# Nanobody mutations at the interface with a MafI family immunity protein

Target, a MafI family immunity protein: MYISEVKAELLRLLADSPIASPDVIELVREFVHVGEEGLAFDTLCSSIHEDDLPISRSFYERLVAIAPEVGMEESLDGLEELVREH

Starting nanobody, numbered sequentially along the chain: EVQLLESGGGLVQPGGSLRLSCAASGRTSRIRTMGWFRQAPGKGREFVATILLNIDRTYYGDSVKGRFTISRDNSKNTAYLQMNSLRAEDTAVYYCAAGRYFLPPGKVFDDYDYWGQGTQVTVSS

Computed backbone of the complex, before any changes:
């Protein structure tokens, strides 16, 4: 996956996420803008985990797919437990 | 909940050194950032240093670059601030801070979730 596709997917994941905090949204966008895709991904995952935000199976699978592309597989820890069935 | 406890402050002569410690306790596994701020008499809080935990990326305020070093010990959940070549203008209360997210350099105190009580550093001849 090309870096431009990684950046675009991170921003789509943010938009599709249950994250409502303006401060977290801005942190993720700032990290993508400055080329810190790994920090952006960790921030996105951490916010979902810290607030126990429910996510769909398909959303979780998109996180799993991008995690190795940004080298942040450990950011997924605990997120599968937040998956809810349709 | 996270608790932060600073130690290591004191009185030192100009050109001297001090090492501050900040011990984190409680639910520390999700802390991503630890940092130091200071407040001199009659002034607002000033950013001193920050460390992004697990990736060990560090940032410093311009007034302390080359003199101060931030570091950590994961086994103790402790951050350190080594302060060398101290000057009178370094006199302040030093506060440890911690955040649940990685934070860009120069972030103001409002972006940190947890704060210590502060430790006094006085540089005087």
């Amino acid at each position: 996956m090309y870096i431009s596709e990684v950046k675009a997917e991170l921003l789509r994941l943010l938009a599709d996420s249950p994250i409502a905090s303006p401060d977290v949204i801005e942190l993720v966008r700032e990290f993508v803008h400055v080329g810190e895709e790994g920090l952006a991904f960790d921030t996105l995952c951490s916010s979902i985990h810290e607030d126990d935000l429910p996510i769909s199976r398909s959303f979780y699978e998109r996180l799993v797919a991008i995690a190795p592309e940004v080298g942040m597989e450990e950011s997924l820890d605990g997120l599968e437990e937040l998956v809810r069935e349709h | 909940e996270v608790q932060l406890l600073e130690s290591g402050g004191g009185l030192v002569q100009p050109g001297g050194s001090l090492r501050l410690s900040c011990a984190a306790s409680g639910r520390t596994s999700r802390i991503r950032t630890m940092g130091w701020f200071r407040q001199a008499p009659g002034k607002g809080r000033e950013f001193v240093a920050t460390i992004l935990l697990n990736i060990d990326r560090t940032y410093y305020g311009d007034s302390v670059k080359g003199r101060f070093t931030i570091s950590r010990d994961n086994s103790k959940n402790t951050a350190y601030l080594q302060m060398n070549s101290l000057r009178a203008e370094d006199t302040a209360v030093y506060y440890c801070a911690a955040g649940r997210y990685f934070l860009p350099p120069g972030k103001v105190f409002d972006d940190y979730d947890y704060w210590g009580q502060g430790t006094q550093v006085t540089v005087s001849s």

All structures are predicted, and every binding outcome is computed from them rather than measured.

## Contacts across the three CDR loops

Step 1 combines L to Y at position 52 with K to R at position 107, and the pair boosts predicted binding. In CDR2, L52 grazes target L39, while Y52 grazes both L39 and F31. In CDR3, K107 only brushes target L27 and E30, whereas R107 forms a salt bridge with E30. This step cannot apportion the credit, and both mutations enter the parent sequence, the best design so far.

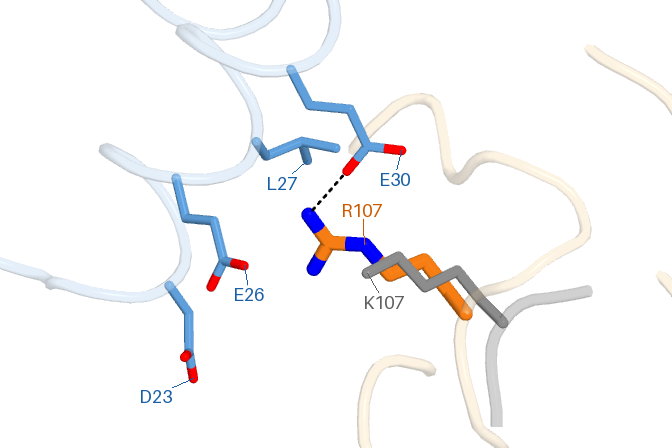
K to R at position 107 beside target D23, E26, L27 and E30, with the old side chain gray, the new one orange and target residues blue. Each close-up shows one of several predicted models, with close polar atoms joined by dashes; a bond that most other predictions lack is treated as absent in the text.

In step 2, as a result of G to D at position 99, predicted affinity is neither gained nor lost. Neither residue makes a steady target contact from this CDR3 position, which may explain the tolerance. The parent sequence keeps G99.

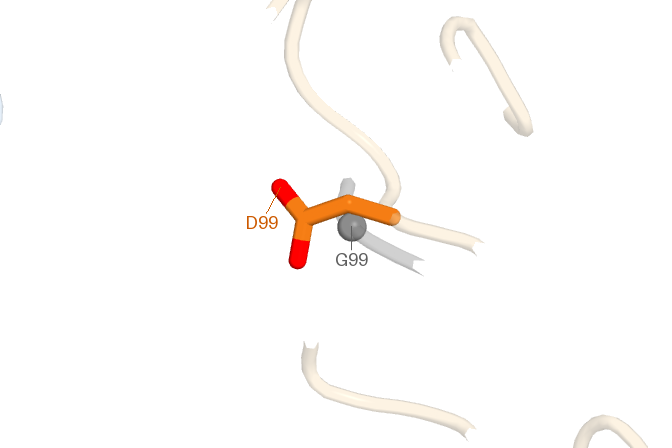
G to D at position 99, with no target residue close enough to draw.

Step 3, R to N at position 32, probably gives a much worse binder. R32 in CDR1 lies against target D42, forms a salt bridge with it and hydrogen bonds to target S46. The variant has no reliable modelled pose, plausibly because the shorter, neutral side chain cannot replace that charge pairing. R32 stays.

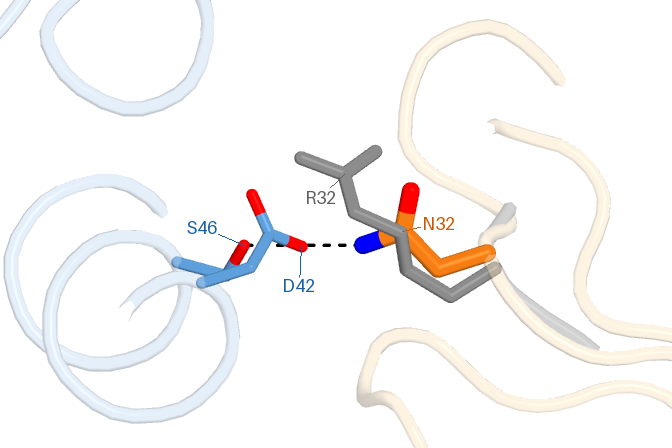
R to N at position 32, near target D42 and S46.

Step 4 pairs R to L at position 27 with Y to G at position 101, a large predicted setback that is discarded. R27 in CDR1 only skims target E50, but Y101 in CDR3 rests against target V24, L27, T43, S46 and S47. The variant cannot be placed with confidence. Losing the broadly packed ring is the likelier cause, although this step does not separate the mutations.

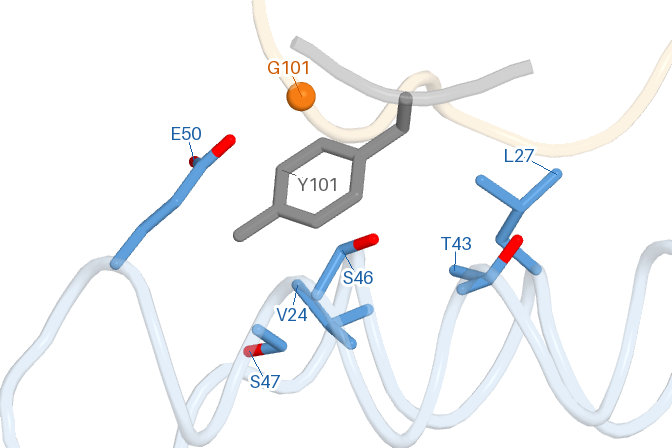
Y to G at position 101, near target V24, L27, T43, S46, S47 and E50.

## Positions 113 and 33

In step 5, with D to T at position 113 applied, binding is presumably maintained. Neither side chain at this CDR3 position steadily touches the target. Elsewhere, binder R30 loses a salt bridge with target E50 at no evident cost. The parent sequence is unchanged.

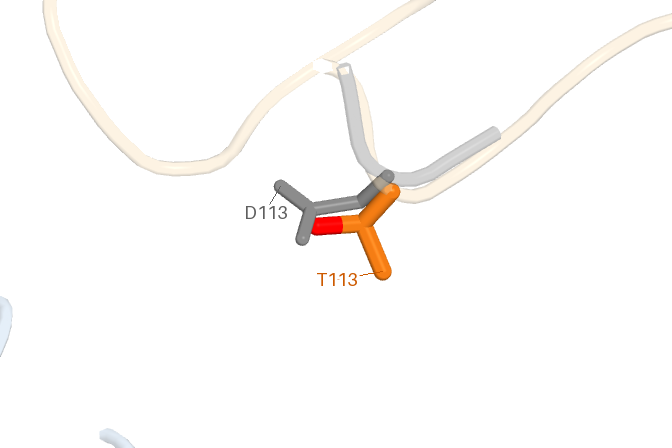
D to T at position 113, with no target residue within drawing range.

Step 6 combines T to E at position 33 with D to T at position 113, and the modelled interaction is strengthened. Neither position holds a steady target contact before or after, but binder R30 gains a hydrogen bond to the backbone of target D77. Since T113 alone is neutral, the gain points to E33 in CDR1 or to the combination, perhaps through an indirect effect on loop shape. Both join the parent sequence.

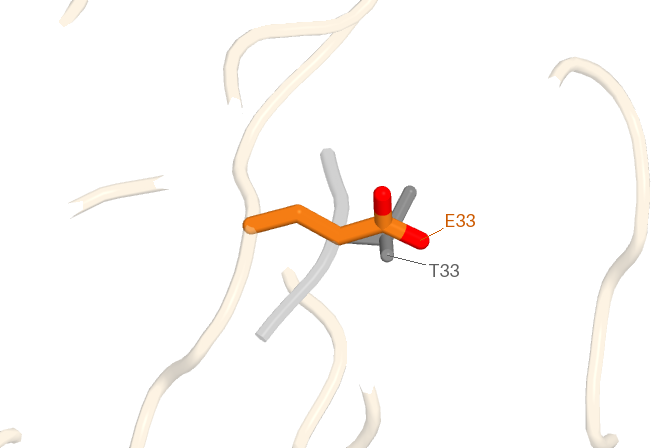
T to E at position 33, with no target residue near enough to show.

## CDR3 and the target surface from S21 to F31

Step 7, L to F at position 103, reduces predicted binding and is not kept. L103 lightly touches target L27 and F31, while F103 sits more firmly against L27 alone. An aromatic ring would seem to suit this hydrophobic patch, and the contacts do not explain the decline.

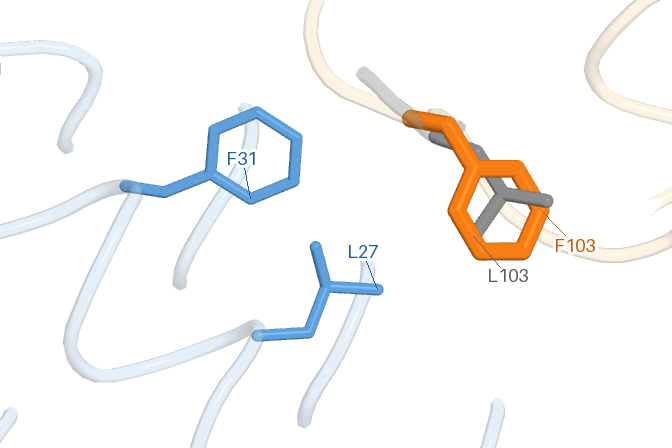
L to F at position 103, beside target L27 and F31.

In step 8, as a result of L to G at position 103 and F to R at position 109, much predicted affinity is lost. G103 still brushes target L27 and F31, and R109 retains the contact of F109 with target D23 but not with V24. The pose shifts: binder R30 leaves target S46, H49 and D77 for E50, and binder I55 meets target L39. Removing two hydrophobic side chains may unsettle CDR3. Neither mutation is retained.

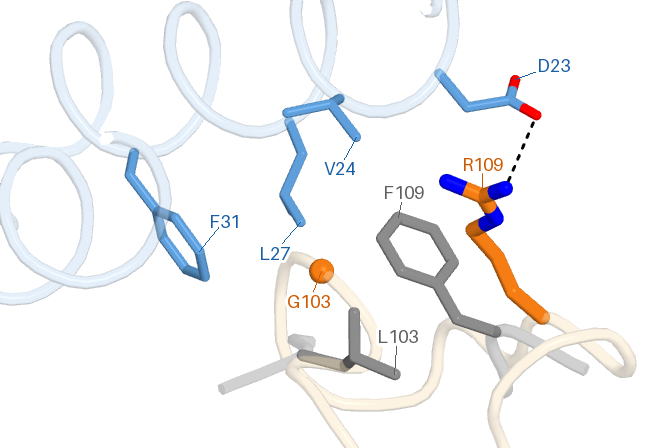
F to R at position 109 and L to G at position 103, near target D23, V24, L27 and F31.

Step 9, Y to R at position 112, probably yields a better binder. Y112 hydrogen bonds to target D51, whereas R112 hydrogen bonds to target S21. A positive charge may also suit the acidic surroundings, including target D23, although no salt bridge appears. R112 enters the parent sequence.

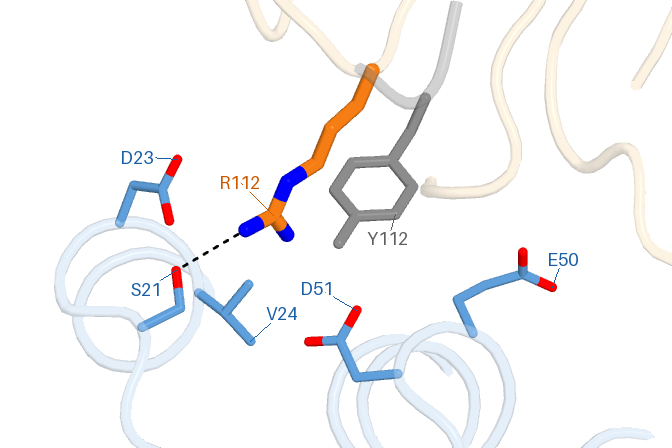
Y to R at position 112, near target S21, D23, V24, E50 and D51.

Step 10, R to Y at position 57 with F to W at position 109, amounts to a large predicted setback. In the parent sequence, R57 in CDR2 forms a salt bridge with target E36, and F109 lies against target D23 and L27. The variant finds no dependable pose and is dropped. The lost charge, the bulkier ring or both could be responsible.

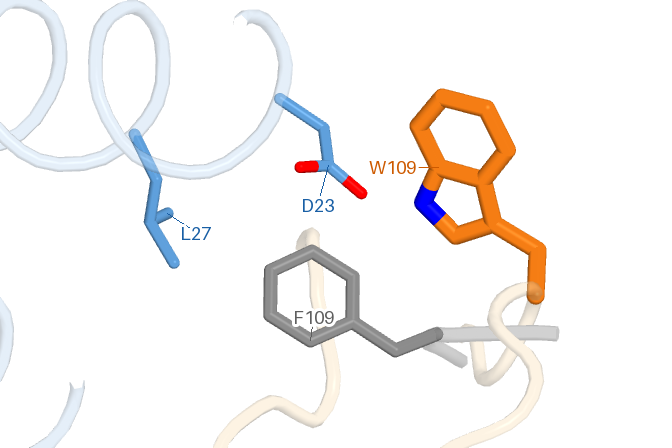
F to W at position 109 near target D23 and L27, with the variant laid onto the earlier design's pose.

## CDR1 and CDR2 around the target helix from L39 to E50

In step 11, with R to H at position 32 and F to P at position 102 applied, binding is presumably much reduced. H32 hydrogen bonds to target D42 and touches S46, but lacks the salt bridge of R32. P102 keeps the contacts of F102 with target L39 and D42 and adds F31 and T43. Binder R30 gains a salt bridge with target E50 but releases the backbone of S75 and D77. The new contacts apparently do not offset these losses, and the variant is set aside.

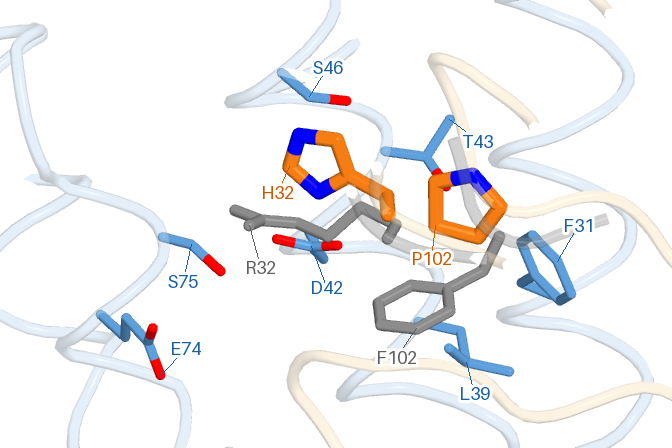
F to P at position 102 and R to H at position 32, near target F31, L39, D42, T43, S46, E74 and S75.

Step 12 pairs R to S at position 30 with F to L at position 109, and the modelled interaction is greatly weakened. R30 lies against target H49 and hydrogen bonds to S46 and the backbone of S75 and D77, whereas the short S30 merely grazes target E50. L109 keeps target D23 but loses L27. Both smaller side chains give up contacts, so either may contribute, and neither is kept.

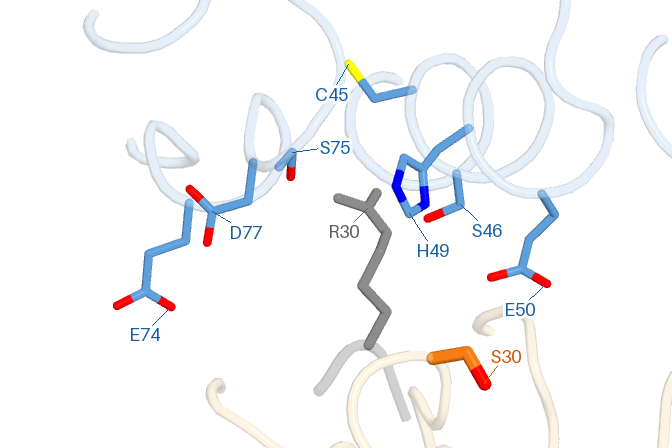
R to S at position 30, near target C45, S46, H49, E50, E74, S75 and D77.

Step 13, R to H at position 32 alone, sharply reduces predicted binding. The variant has no reliable pose, so this mutation is damaging even without P102. Histidine is shorter than arginine and mostly uncharged at neutral pH. As with asparagine, the likely problem is the missing salt bridge to target D42, and R32 stays.

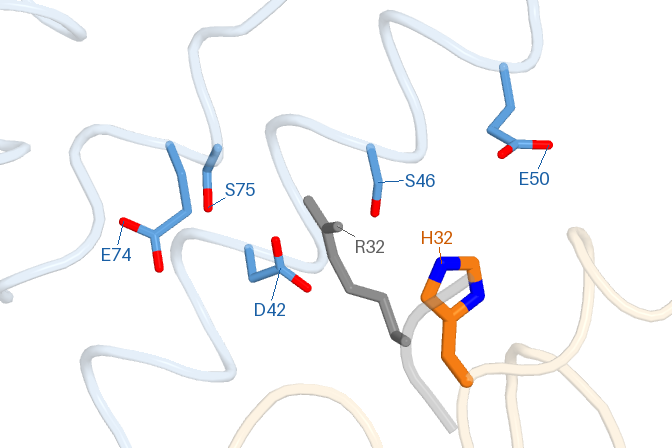
R to H at position 32, near target D42, S46, E50, E74 and S75.

In step 14, as a result of Y to E at position 52, predicted affinity falls steeply. Y52 rests on target L39, while E52 makes no steady contact, and binder R112 also loses its hydrogen bond to target S21. A carboxylate is probably a poor partner for this hydrophobic spot on an acidic surface. The parent sequence keeps Y52.

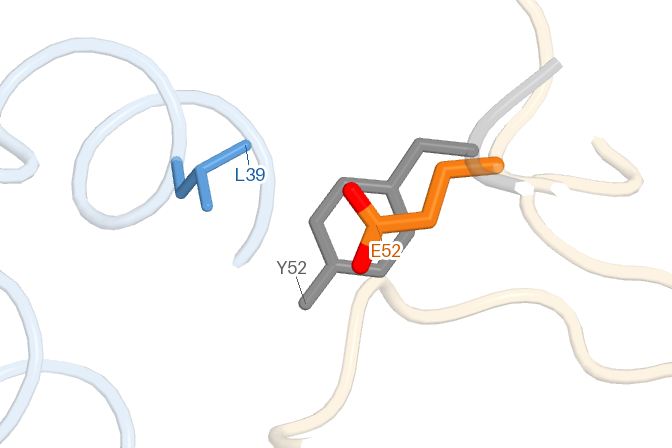
Y to E at position 52, beside target L39.

## CDR3 along the target helices

Step 15, R to Q at position 100 with F to K at position 109, probably gives a far worse binder. Q100 still touches target E50 but cannot form the salt bridge of R100. K109 only skims target D23 and loses the contact of F109 with L27. Binder R27 picks up a salt bridge with target E50, evidently without making up for these changes. Neither mutation is adopted.

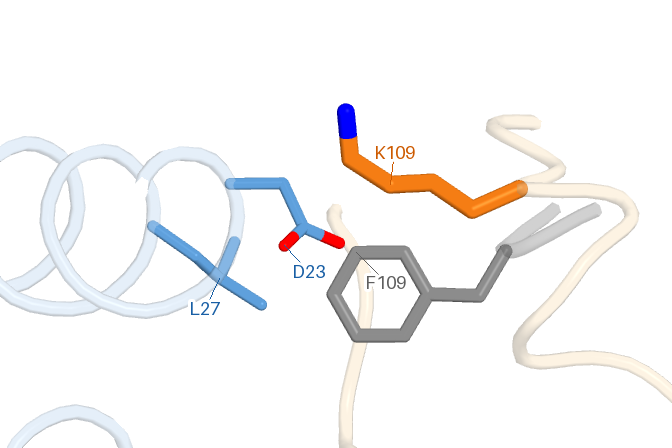
F to K at position 109, near target D23 and L27.

Step 16, Y to F at position 101 with R to M at position 112, is a major predicted setback and is discarded. F101 touches target T43, S46 and S47 just as Y101 does, but lacks the hydroxyl. M112 trades the hydrogen bond to target S21 for packing against D23 and L27, and binder R30 loses its bond to the backbone of target S75. Polar groups may matter here, though the two mutations' effects cannot be separated.

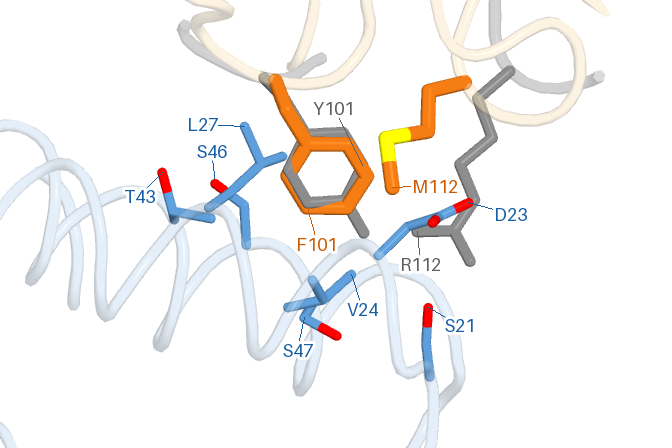
Y to F at position 101 and R to M at position 112, near target S21, D23, V24, L27, T43, S46 and S47.

In step 17, with Y to G at position 101 applied alone, binding is presumably far weaker. No confident placement emerges, as in step 4. Glycine leaves nothing to cover target T43, S46 and S47 and may also loosen the loop. Y101 is retained.

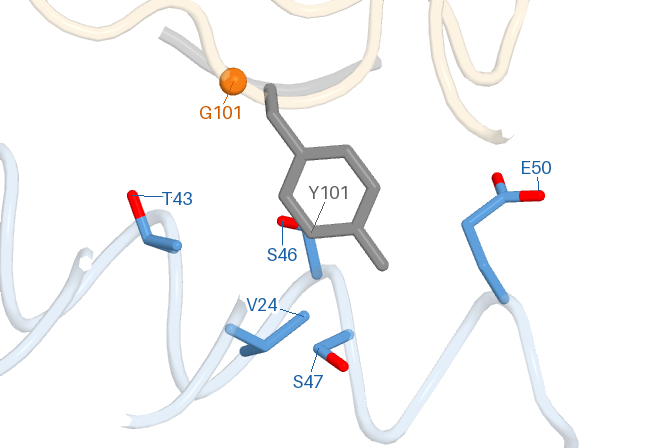
Y to G at position 101, near target V24, T43, S46, S47 and E50.

Step 18 combines R to S at position 32 with R to T at position 100, and the modelled interaction is severely weakened. The arginines form salt bridges with target D42 and E50, respectively, which short neutral side chains presumably cannot replace. The variant has no dependable pose and is dropped.

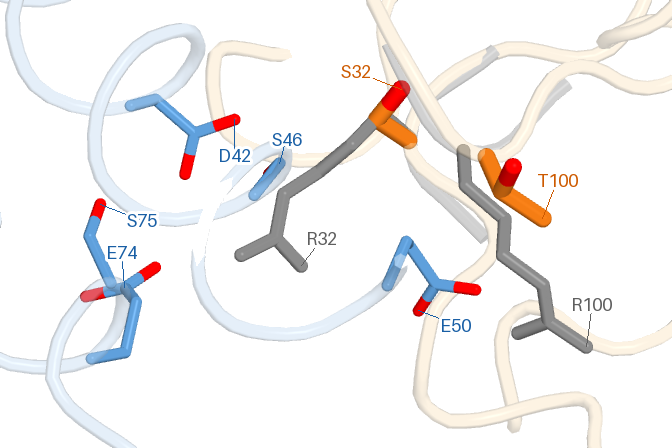
R to S at position 32 and R to T at position 100 near target D42, S46, E50, E74 and S75, with the variant laid onto the earlier design's pose.

Step 19, R to K at position 107, does not appreciably alter predicted binding. K107 loses the salt bridge with target E30 and makes no steady contact, while binder R27 gains a salt bridge with target E50. The E30 pairing therefore seems dispensable or compensated, which hints that Y52 mattered more in step 1. The parent sequence keeps R107.

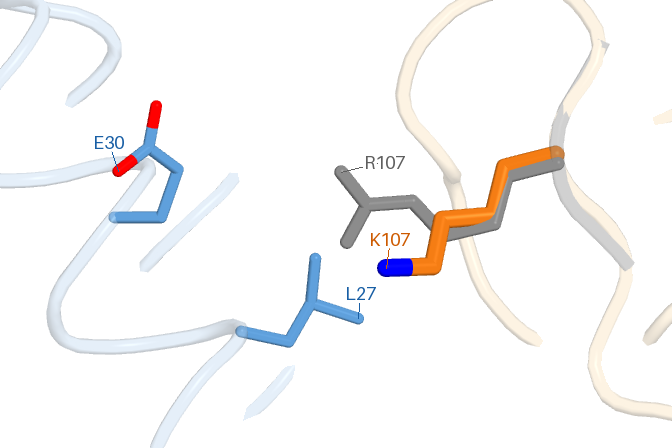
R to K at position 107, near target L27 and E30.

## The complete interface

The best design is the one from step 9, which has a confidently modelled interface and is predicted to bind far better than the start. It carries E33, Y52, R107, R112 and T113.

Final nanobody: EVQLLESGGGLVQPGGSLRLSCAASGRTSRIREMGWFRQAPGKGREFVATIYLNIDRTYYGDSVKGRFTISRDNSKNTAYLQMNSLRAEDTAVYYCAAGRYFLPPGRVFDDRTYWGQGTQVTVSS

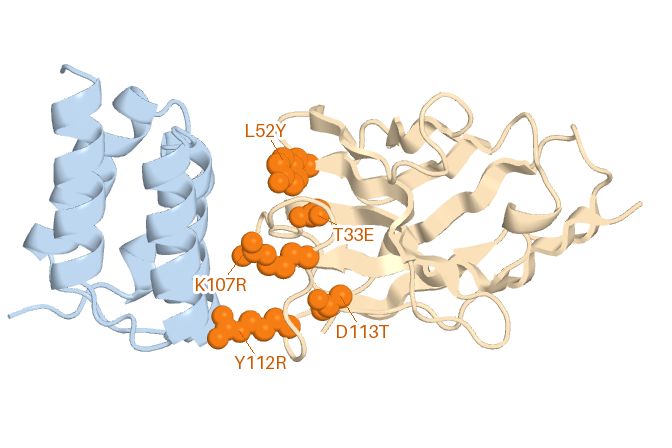
The whole final complex, with the target pale blue, the binder pale orange and side chains that differ from the start as orange spheres.

The predictions favor long, positively charged side chains facing this acidic target. The clearest case is binder R32 against target D42, where both asparagine and histidine fare much worse. Binder R112 near target S21 is preferred to tyrosine. They also support keeping binder R30 between target S46 and the S75 to D77 backbone, R57 against target E36 and R100 against target E50, although these three are changed only alongside other mutations. Position 107 accepts arginine or lysine.

Among these charges, the models favor aromatic packing: binder Y101 over target T43, S46 and S47, and binder Y52 on target L39. Binder F102 on target L39 and D42, the unvaried P104 on L27 and F31, and F109 on D23 and L27 complete the surface. Every variant that replaces F109 fares much worse, though each carries a second mutation. Away from direct contact, E33 together with T113 is favored.

The predictions argue against neutralizing the interface arginines, removing the ring at position 101, placing an acid at position 52 or enlarging L103 to phenylalanine.